# Mutating a helical minibinder against a putative pre-16S rRNA nuclease

The binder covers a surface of helices, strands and loops on a putative pre-16S rRNA nuclease from Gammaproteobacteria, where hydrophobic, polar and charged side chains mix. It has 76 residues and meets this surface with two helices. Every structure and binding effect described here is computed, not measured.

Target: MNMTIGAGWRTLLGFDYGTRRVGVAAGQTVTSSASPLTVLNNPASVDFWQQLDKLVAEWRPDGFIVGMPLHADGSVGRIAQAAAAFAGELTARYGLQVISVDERLTSWEADQLARDLPAARRDAVAASLILMTYLEGRSA

Starting binder: DEEEAELEAKMAFLEQELSDAQQQFREFRKARRSGKGGNAKVSRDKSIDFIEELFYLSREYDKFKLELRRFRAAAQ

The predicted pose of the binder on its target:
């Protein structure tokens, strides 16, 4: 799995995958910054993918970041397997590279922030924090 | 073009604002780890303030980037 983005990547979409809801964020490599975009429902549905098509057309991302909800010991559970399948669907549909990141690497401060926010915002904020943490890590 | 240059200047300004805000957040997190930083609720409230500012600045940067893209497409 490729853990680094290409030198020409500028805009990314990040995802906090869940079986019922997926948080979506946008990020920019130039600024190493990210912000929440939205929460999309039911990733198995046609409507989900139609809405995501609109975001991809608007943002023209160069690639995707998907958080991997691994077990504490690093093993892959059912949710992480579904997240990996979602990453495969992104590549198949849009032809763009996906980098999967270990959600355990998100700082504990970021995790506390997500819990303190209203439930409606949590998934999109989580996606933004995953993306922001990844971008901060790559810039050192 | 004057409008294009204005959009580019706004983006450059926001790049600097983001860099400054990111550094301030890094300093805040470092201070928390080494010295507690005071009341736990106040510390969480400050963390939320930093994150919301970063999100706001990032959204503004993205807004102007998209506007610049649309301007350049229309000028062709």
């Amino acid at each position: 799995m490729n853990m680094t983005i290409g030198a020409g990547w500028r805009t990314l979409l990040g995802f906090d995958y869940g079986t019922r809801r997926v948080g979506v964020a946008a990020g920019q490599t130039v600024t190493s910054s990210a912000s929440p975009l939205t929460v999309l429902n039911n990733p198995a549905s046609v409507d989900f993918w139609q809405q995501l098509d609109k975001l991809v057309a608007e943002w023209r991302p160069d690639g995707f970041i998907v958080g991997m909800p691994l077990h504490a010991d690093g093993s892959v559970g059912r949710i992480a397997q579904a997240a990996a399948a979602f990453a495969g669907e992104l590549t198949a549909r849009y032809g763009l590279q996906v980098i999967s990141v270990d959600e355990r690497l998100t700082s504990w401060e970021a995790d506390q922030l997500a819990r303190d926010l209203p439930a409606a915002r949590r998934d999109a904020v989580a996606a933004s924090l995953i993306l922001m943490t990844y971008l901060e890590g790559r810039s050192a | 073009d004057e409008e294009e240059a204005e959009l580019e200047a706004k983006m450059a300004f926001l790049e600097q604002e983001l860099s400054d805000a990111q550094q301030q957040f890094r300093e805040f997190r470092k201070a928390r780890r080494s010295g507690k930083g005071g009341n736990a609720k106040v510390s969480r409230d400050k963390s939320i303030d930093f994150i919301e500012e970063l999100f706001y600045l990032s959204r503004e940067y993205d807004k102007f980037k998209l506007e610049l893209r649309r301007f350049r497409a229309a000028a062709q």

Each mutant is compared with the parent, the best design up to that point.

## 1. Arg32 to Gln

The Arg32 to Gln mutant is predicted to recognize the target better than the parent. Neither side chain at this helix 1 position makes a lasting contact, so any benefit is presumably indirect. Binder Arg44 gains contact with target Gln112 and binder Ser58 hydrogen-bonds to the backbone of target Ala34, while binder Glu52 loses its salt bridge to target Arg121. Gln32 is carried forward.

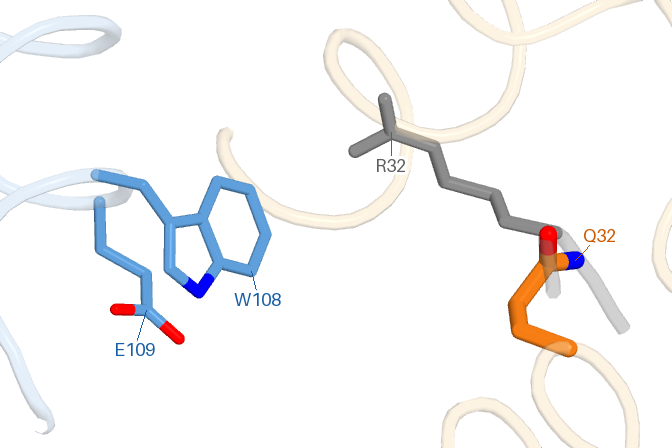
Arg32 to Gln near target Trp108 and Glu109, with the old side chain gray, the new one orange and target residues blue. Each close-up shows one of several predicted models, with close polar atoms joined by dashes; the text follows the consensus of the predictions, so the two can differ.

## 2. Ser43 to Thr

Ser43 to Thr is probably indistinguishable from the parent in predicted binding. Neither residue at this helix 2 position engages the target, so the added methyl group seems to have nothing to act on. Ser43 stays.

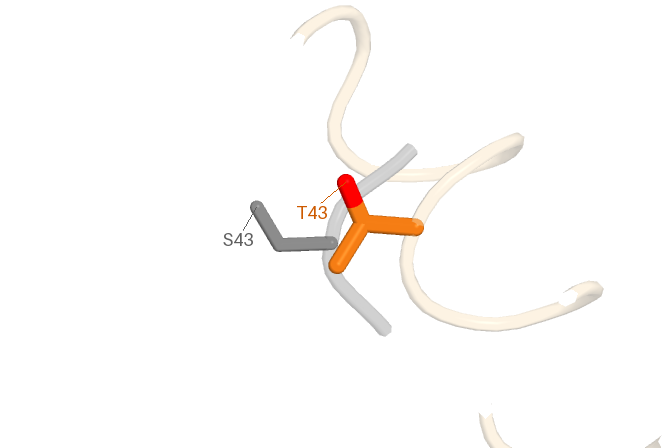
Ser43 to Thr, with no target residue close enough to draw.

## 3. Phe55 to Trp, Arg59 to Tyr

When Phe55 to Trp and Arg59 to Tyr are modeled together, the complex is greatly destabilized. In the parent, Phe55 of helix 2 rests against target Pro36, Val125, Ser128, Leu129 and Met132, while Arg59 grazes target Ser35. The mutant cannot be placed reliably. Tryptophan may overfill this largely hydrophobic patch, but the tyrosine could also be responsible. Both are dropped.

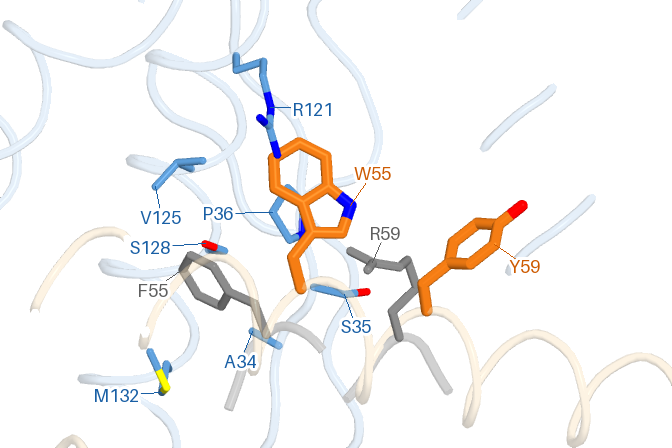
Phe55 to Trp and Arg59 to Tyr, with target residues including Ser35, Pro36, Val125 and Met132.

## 4. Arg59 to Met

The Arg59 to Met mutant is predicted to bind worse. Arginine only brushes target Ser35, and methionine does little more, skimming Ser35 and Pro36. Neighboring binder Ser58 loses its hydrogen bond to target Ser33, so the hydrophobic replacement may cost polar contact without finding useful packing. Arg59 stays.

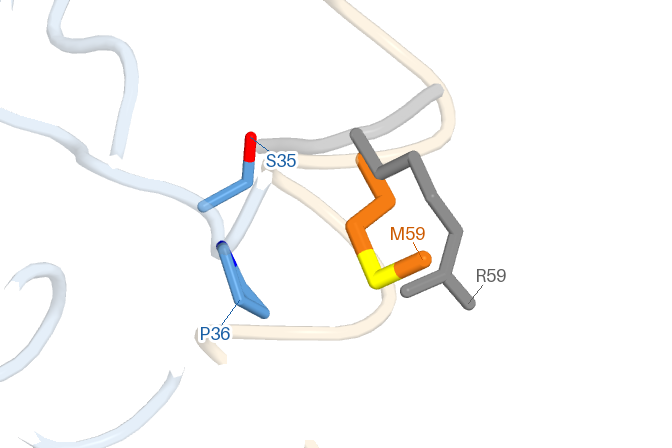
Arg59 to Met beside target Ser35 and Pro36.

## 5. Ser47 to Phe, Ile48 to Leu

Ser47 to Phe with Ile48 to Leu, against the parent: weaker in the prediction. On helix 2, Ser47 hardly reaches target Trp108, whereas phenylalanine contacts target Leu113, Ala114, Val125 and Leu129. Position 48 moves from target Leu113 to Leu117. The binder shifts, and its Gln22 loses hydrogen bonds to the backbone of target Thr31 and Ser32, which may outweigh the new hydrophobic contact. Neither mutation is kept.

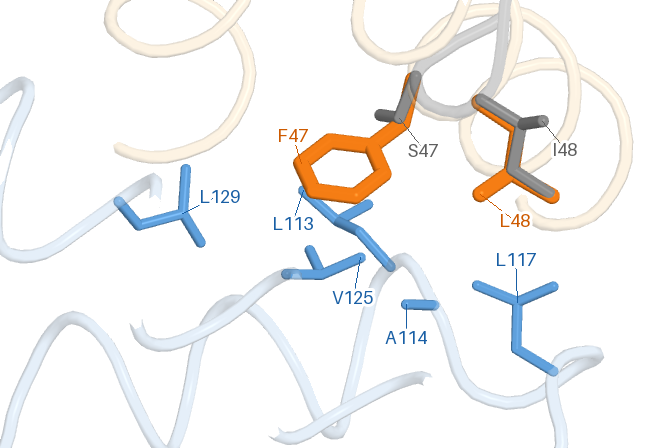
Ser47 to Phe and Ile48 to Leu near target Leu113, Leu117, Val125 and Leu129, with the old binder laid onto the new pose.

## 6. Arg69 to Tyr

With Arg69 to Tyr in place, the modeled binder appears to underperform the parent. Arg69, late in helix 2, hydrogen-bonds to the backbone of target Glu58 but lies against the like-charged target Arg60. Tyrosine removes that repulsion and hydrogen-bonds to Arg60, yet gives up the backbone bond. Removing the charge is apparently not enough, and Arg69 stays.

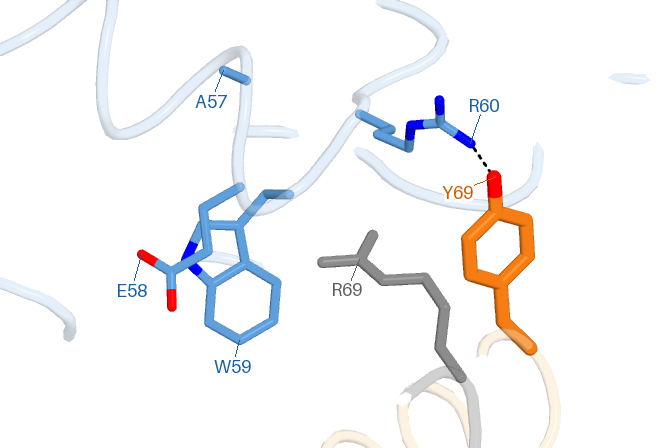
Arg69 to Tyr beside target Glu58, Trp59 and Arg60.

## 7. Asp62 to Asn, Arg69 to Gln

In the mutant with Asp62 to Asn and Arg69 to Gln, predicted recognition improves. Position 62 on helix 2 stays against target Trp59 but moves its hydrogen bond from target Gln28 to the backbone of target Glu58. Gln69 leaves that backbone and bonds to target Arg60. The pair may work by relieving repulsion while keeping the backbone engaged, though neither mutation is isolated. The binder also repositions, its Gln22 trading the backbone of target Thr31 and Ser32 for that of Ala34. Both are carried forward.

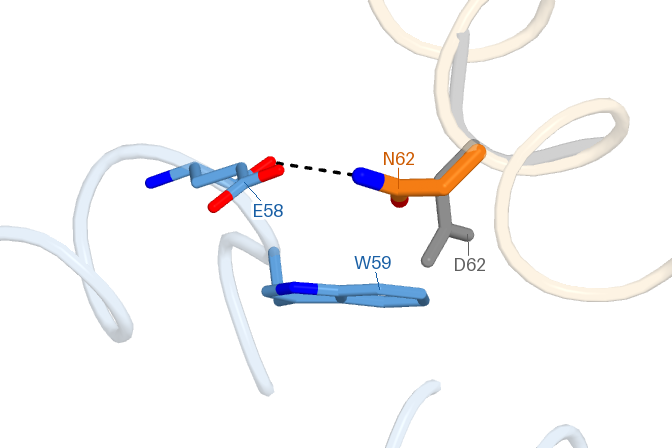
Asp62 to Asn beside target Glu58 and Trp59, with the old binder laid onto the new pose.

## 8. Gln22 to Ser

Gln22 to Ser probably leaves predicted binding about where it was. Gln22 on helix 1 touches target Ser33 and Met132 and bonds to the Ala34 backbone. Serine keeps Ser33 and bonds to the Ser32 backbone instead. Binder Arg26 loses its salt bridge to target Glu136, but binder Phe25 and Arg29 gain packing, perhaps in compensation. Gln22 stays.

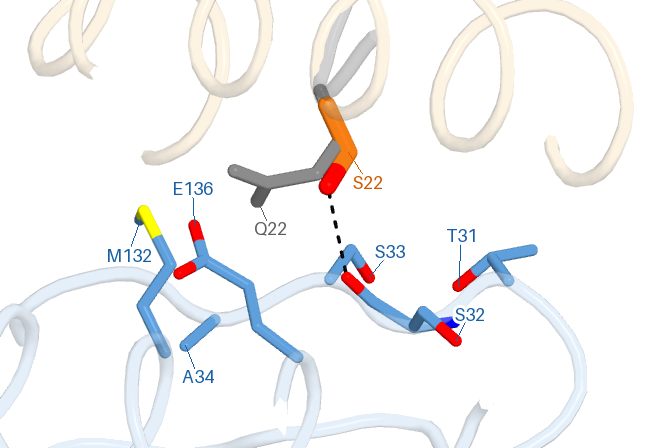
Gln22 to Ser near target Ser32, Ser33, Ala34 and Met132.

## 9. Arg29 to Gln, Leu68 to Phe

Modeling Arg29 to Gln with Leu68 to Phe strongly destabilizes the complex. Arg29 on helix 1 forms salt bridges with target Glu109 and Glu136, while glutamine merely grazes target Leu129 and Met132. Phe68 reaches target Ile5, where leucine had no lasting contact. The lost charge pairing is a plausible cause, though it is not tested alone. Both are dropped.

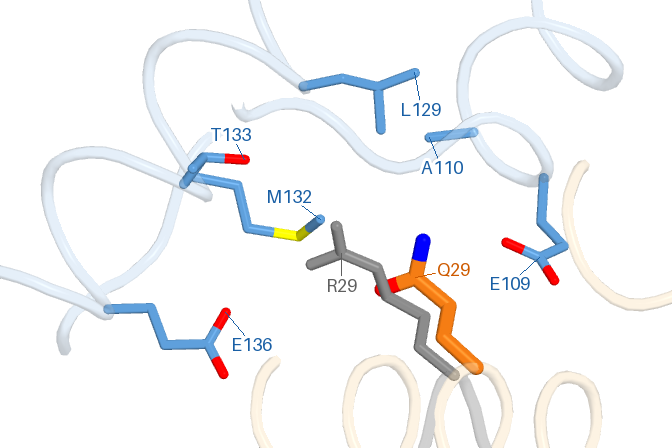
Arg29 to Gln among target Glu109, Leu129, Met132 and Glu136.

## 10. Arg44 to Trp, Ser47 to Asn

The mutant with Arg44 to Trp and Ser47 to Asn is predicted to bind far worse. Arg44 on helix 2 lies along target Gln112, Leu113, Arg115 and Asp116, forming a salt bridge with the last. Tryptophan bonds to the Asp116 backbone and extends to target Leu117 and Pro118. Position 47 exchanges contact with target Leu113 for a hydrogen bond to Asp116. These neutral contacts may be poor substitutes for the salt bridge, and binder Arg29 also loses its pairing with target Glu136. Neither is kept.

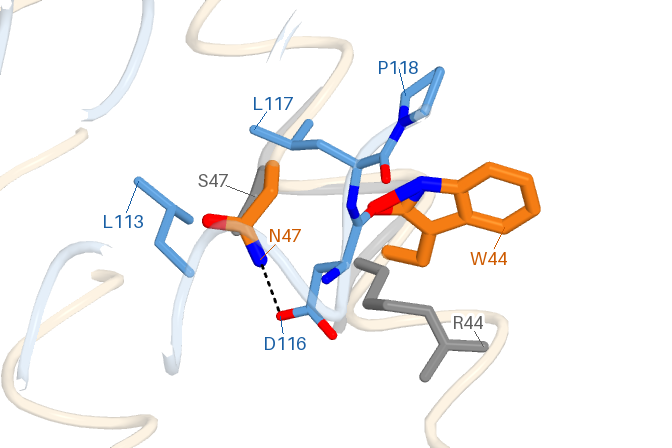
Arg44 to Trp and Ser47 to Asn near target Leu113, Asp116, Leu117 and Pro118, with the old binder laid onto the new pose.

## 11. Leu18 to Trp, Lys41 to Arg

Leu18 to Trp with Lys41 to Arg, against the parent: much weaker in the prediction. Leu18 on helix 1 rests on target Thr31, whereas tryptophan spreads over target Gly27, Gln28, Ser33 and Ala34 and bonds to Ser35. Arg41 lacks the lysine's salt bridge to target Asp116, and binder Arg44 loses its own. The bulky ring may pry the binder off that acidic site, but the two effects cannot be separated. Both are dropped.

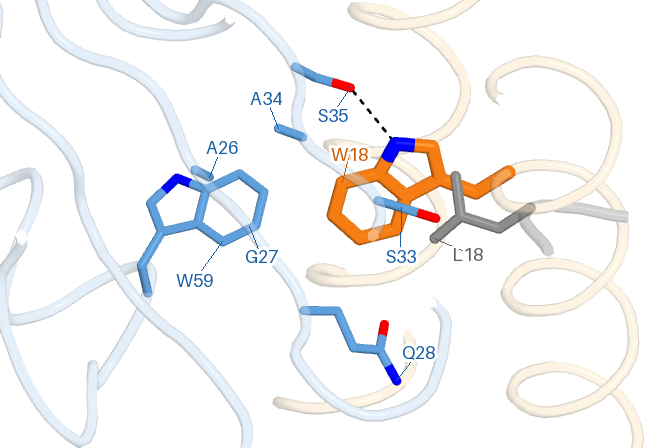
Leu18 to Trp near target Gly27, Gln28, Ser33, Ala34 and Ser35.

## 12. Leu54 to Ile, Asn62 to Asp

With Leu54 to Ile and Asn62 to Asp, the modeled binder appears to fall far short of the parent. Leu54 on helix 2 skims target Ala34, Ser35 and Met132, and isoleucine only Met132. Asp62 returns to target Gln28 and abandons the Glu58 backbone, which its side chain may be unable to serve as a hydrogen-bond donor. The binder moves, undoing contacts gained in mutant 7. This fits a preference for Asn62, although Ile54 may contribute. Neither is kept.

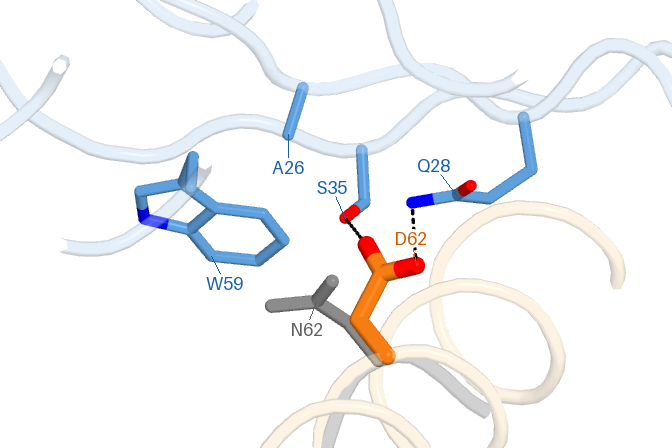
Asn62 to Asp near target Gln28 and Trp59, with the old binder laid onto the new pose.

## 13. Leu54 to Val, Lys65 to Tyr

Predicted recognition is poorer in the mutant with Leu54 to Val and Lys65 to Tyr. Valine settles against target Met132, which leucine only skims. Lys65 on helix 2 hydrogen-bonds to target Thr11 and the Trp59 backbone, while tyrosine simply leans on target Arg10 and Gln28. The binder shifts, and its Glu15 and Ser19 leave target Thr31. Losing the lysine's bonds may be the cost. Both are dropped.

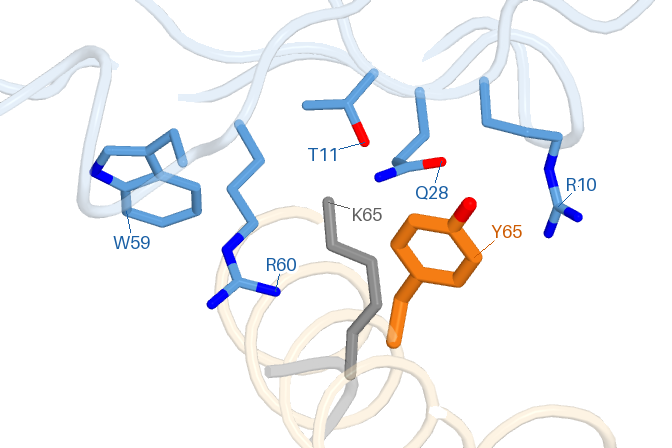
Lys65 to Tyr among target Arg10, Thr11, Gln28 and Trp59.

## 14. Arg26 to Asn, Glu52 to Asp

Arg26 to Asn with Glu52 to Asp probably binds more tightly than the parent, by the prediction. Asn26 on helix 1 still touches target Glu136 but lacks arginine's salt bridge to it and its bond to the target Ser32 backbone. The shorter Asp52 preserves the salt bridge to target Arg121. The contacts do not explain the gain. Both are carried forward.

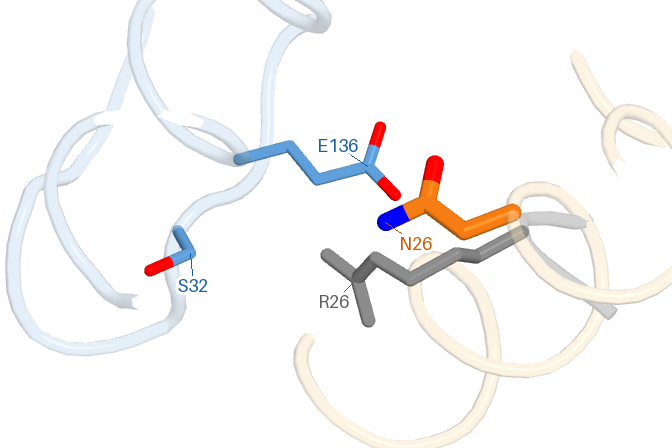
Arg26 to Asn near target Ser32 and Glu136.

## 15. Gln32 to Arg, Ser58 to Ala

When Gln32 to Arg and Ser58 to Ala are modeled, the complex is destabilized. Unlike glutamine, Arg32 now reaches target Asp116 with a salt bridge and bonds to the target Gln112 backbone. However, binder Arg29 loses its bond to target Thr133, and binder Arg44 leaves target Leu113. Ala58 forfeits serine's hydrogen bond to target Ser35. Neither is kept.

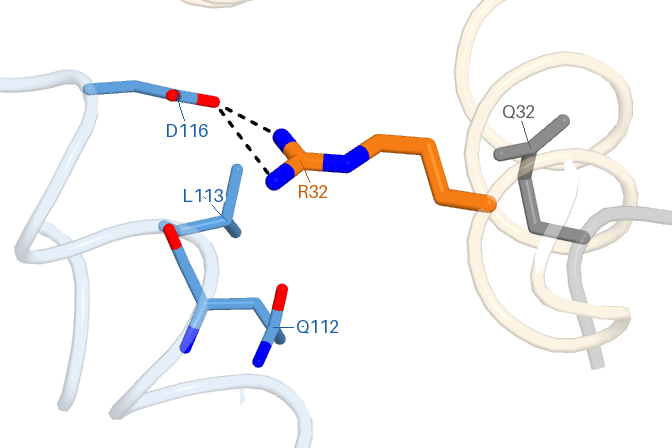
Gln32 to Arg near target Gln112, Leu113 and Asp116.

## 16. Ser58 to Ala

The Ser58 to Ala mutant is predicted to bind about as well as the parent. Alanine only brushes target Ser35 and Trp59, so serine's hydrogen bond seems dispensable. This points to Arg32 as the likely liability in mutant 15. Ser58 stays.

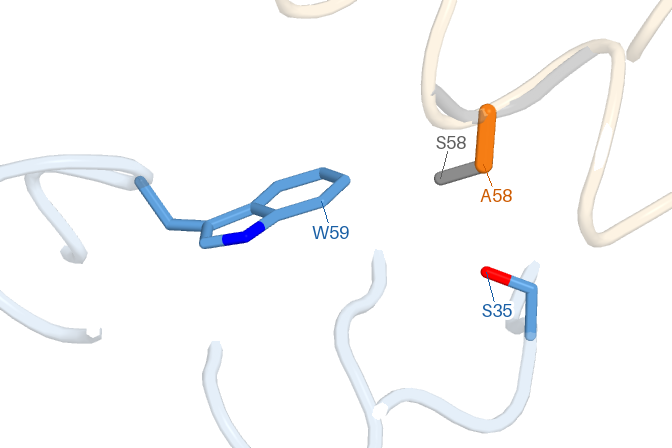
Ser58 to Ala beside target Ser35 and Trp59.

## 17. Gln32 to Arg, Ile48 to Val

Gln32 to Arg with Ile48 to Val, against the parent: weaker in the prediction. Ile48 lies against target Asp116 and Leu117, which the shorter valine scarcely reaches. Arg32 makes the same bonds as in mutant 15, with the same losses at binder Arg29 and Arg44, suggesting that it disturbs nearby arginines. Thinner packing at 48 may add to this. Both are dropped.

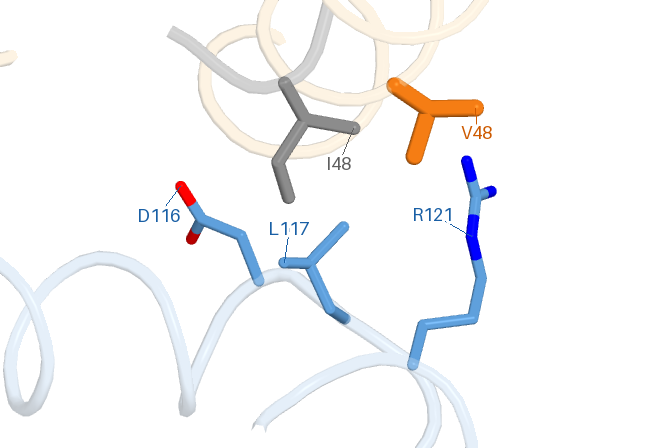
Ile48 to Val near target Asp116, Leu117 and Arg121.

## The final design

Mutant 14 is the best overall and is predicted to bind far better than the start, with a confidently modeled interface. It carries Arg26 to Asn, Arg32 to Gln, Glu52 to Asp, Asp62 to Asn and Arg69 to Gln.

Final binder: DEEEAELEAKMAFLEQELSDAQQQFNEFRKAQRSGKGGNAKVSRDKSIDFIDELFYLSREYNKFKLELQRFRAAAQ

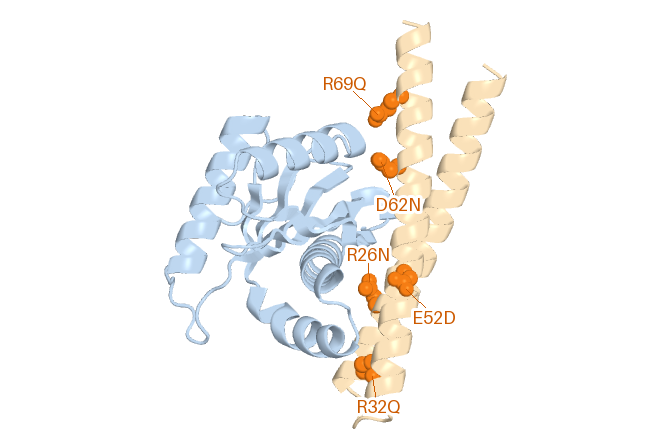
The final complex, with the target pale blue, the binder pale orange and side chains that differ from the start as orange spheres.

## What this target wants

The predictions favor complementary charges along the target's helices: binder Arg29 at target Glu109, binder Lys41 and Arg44 at target Asp116, and an acid at binder 52 facing target Arg121. Around target Thr11 and Glu58 to Arg60, they favor hydrogen bonding from binder Asn62, Lys65 and Gln69.

Medium-sized hydrophobic residues supply packing: binder Leu18 on target Thr31, binder Ile48 on target Leu117, and binder Ile51 on target Pro36 and Val125. Binder Phe55, Leu54 and Arg59 are best left alone on this evidence, while positions 22, 43 and 58 tolerate the small replacements tried.

The predictions argue against arginine at binder 32, even when it forms a salt bridge, and against new aromatic bulk. Every mutant introducing an aromatic residue is predicted to bind worse, though most carry a second mutation. A new contact seems worth having only if the existing ones can absorb it.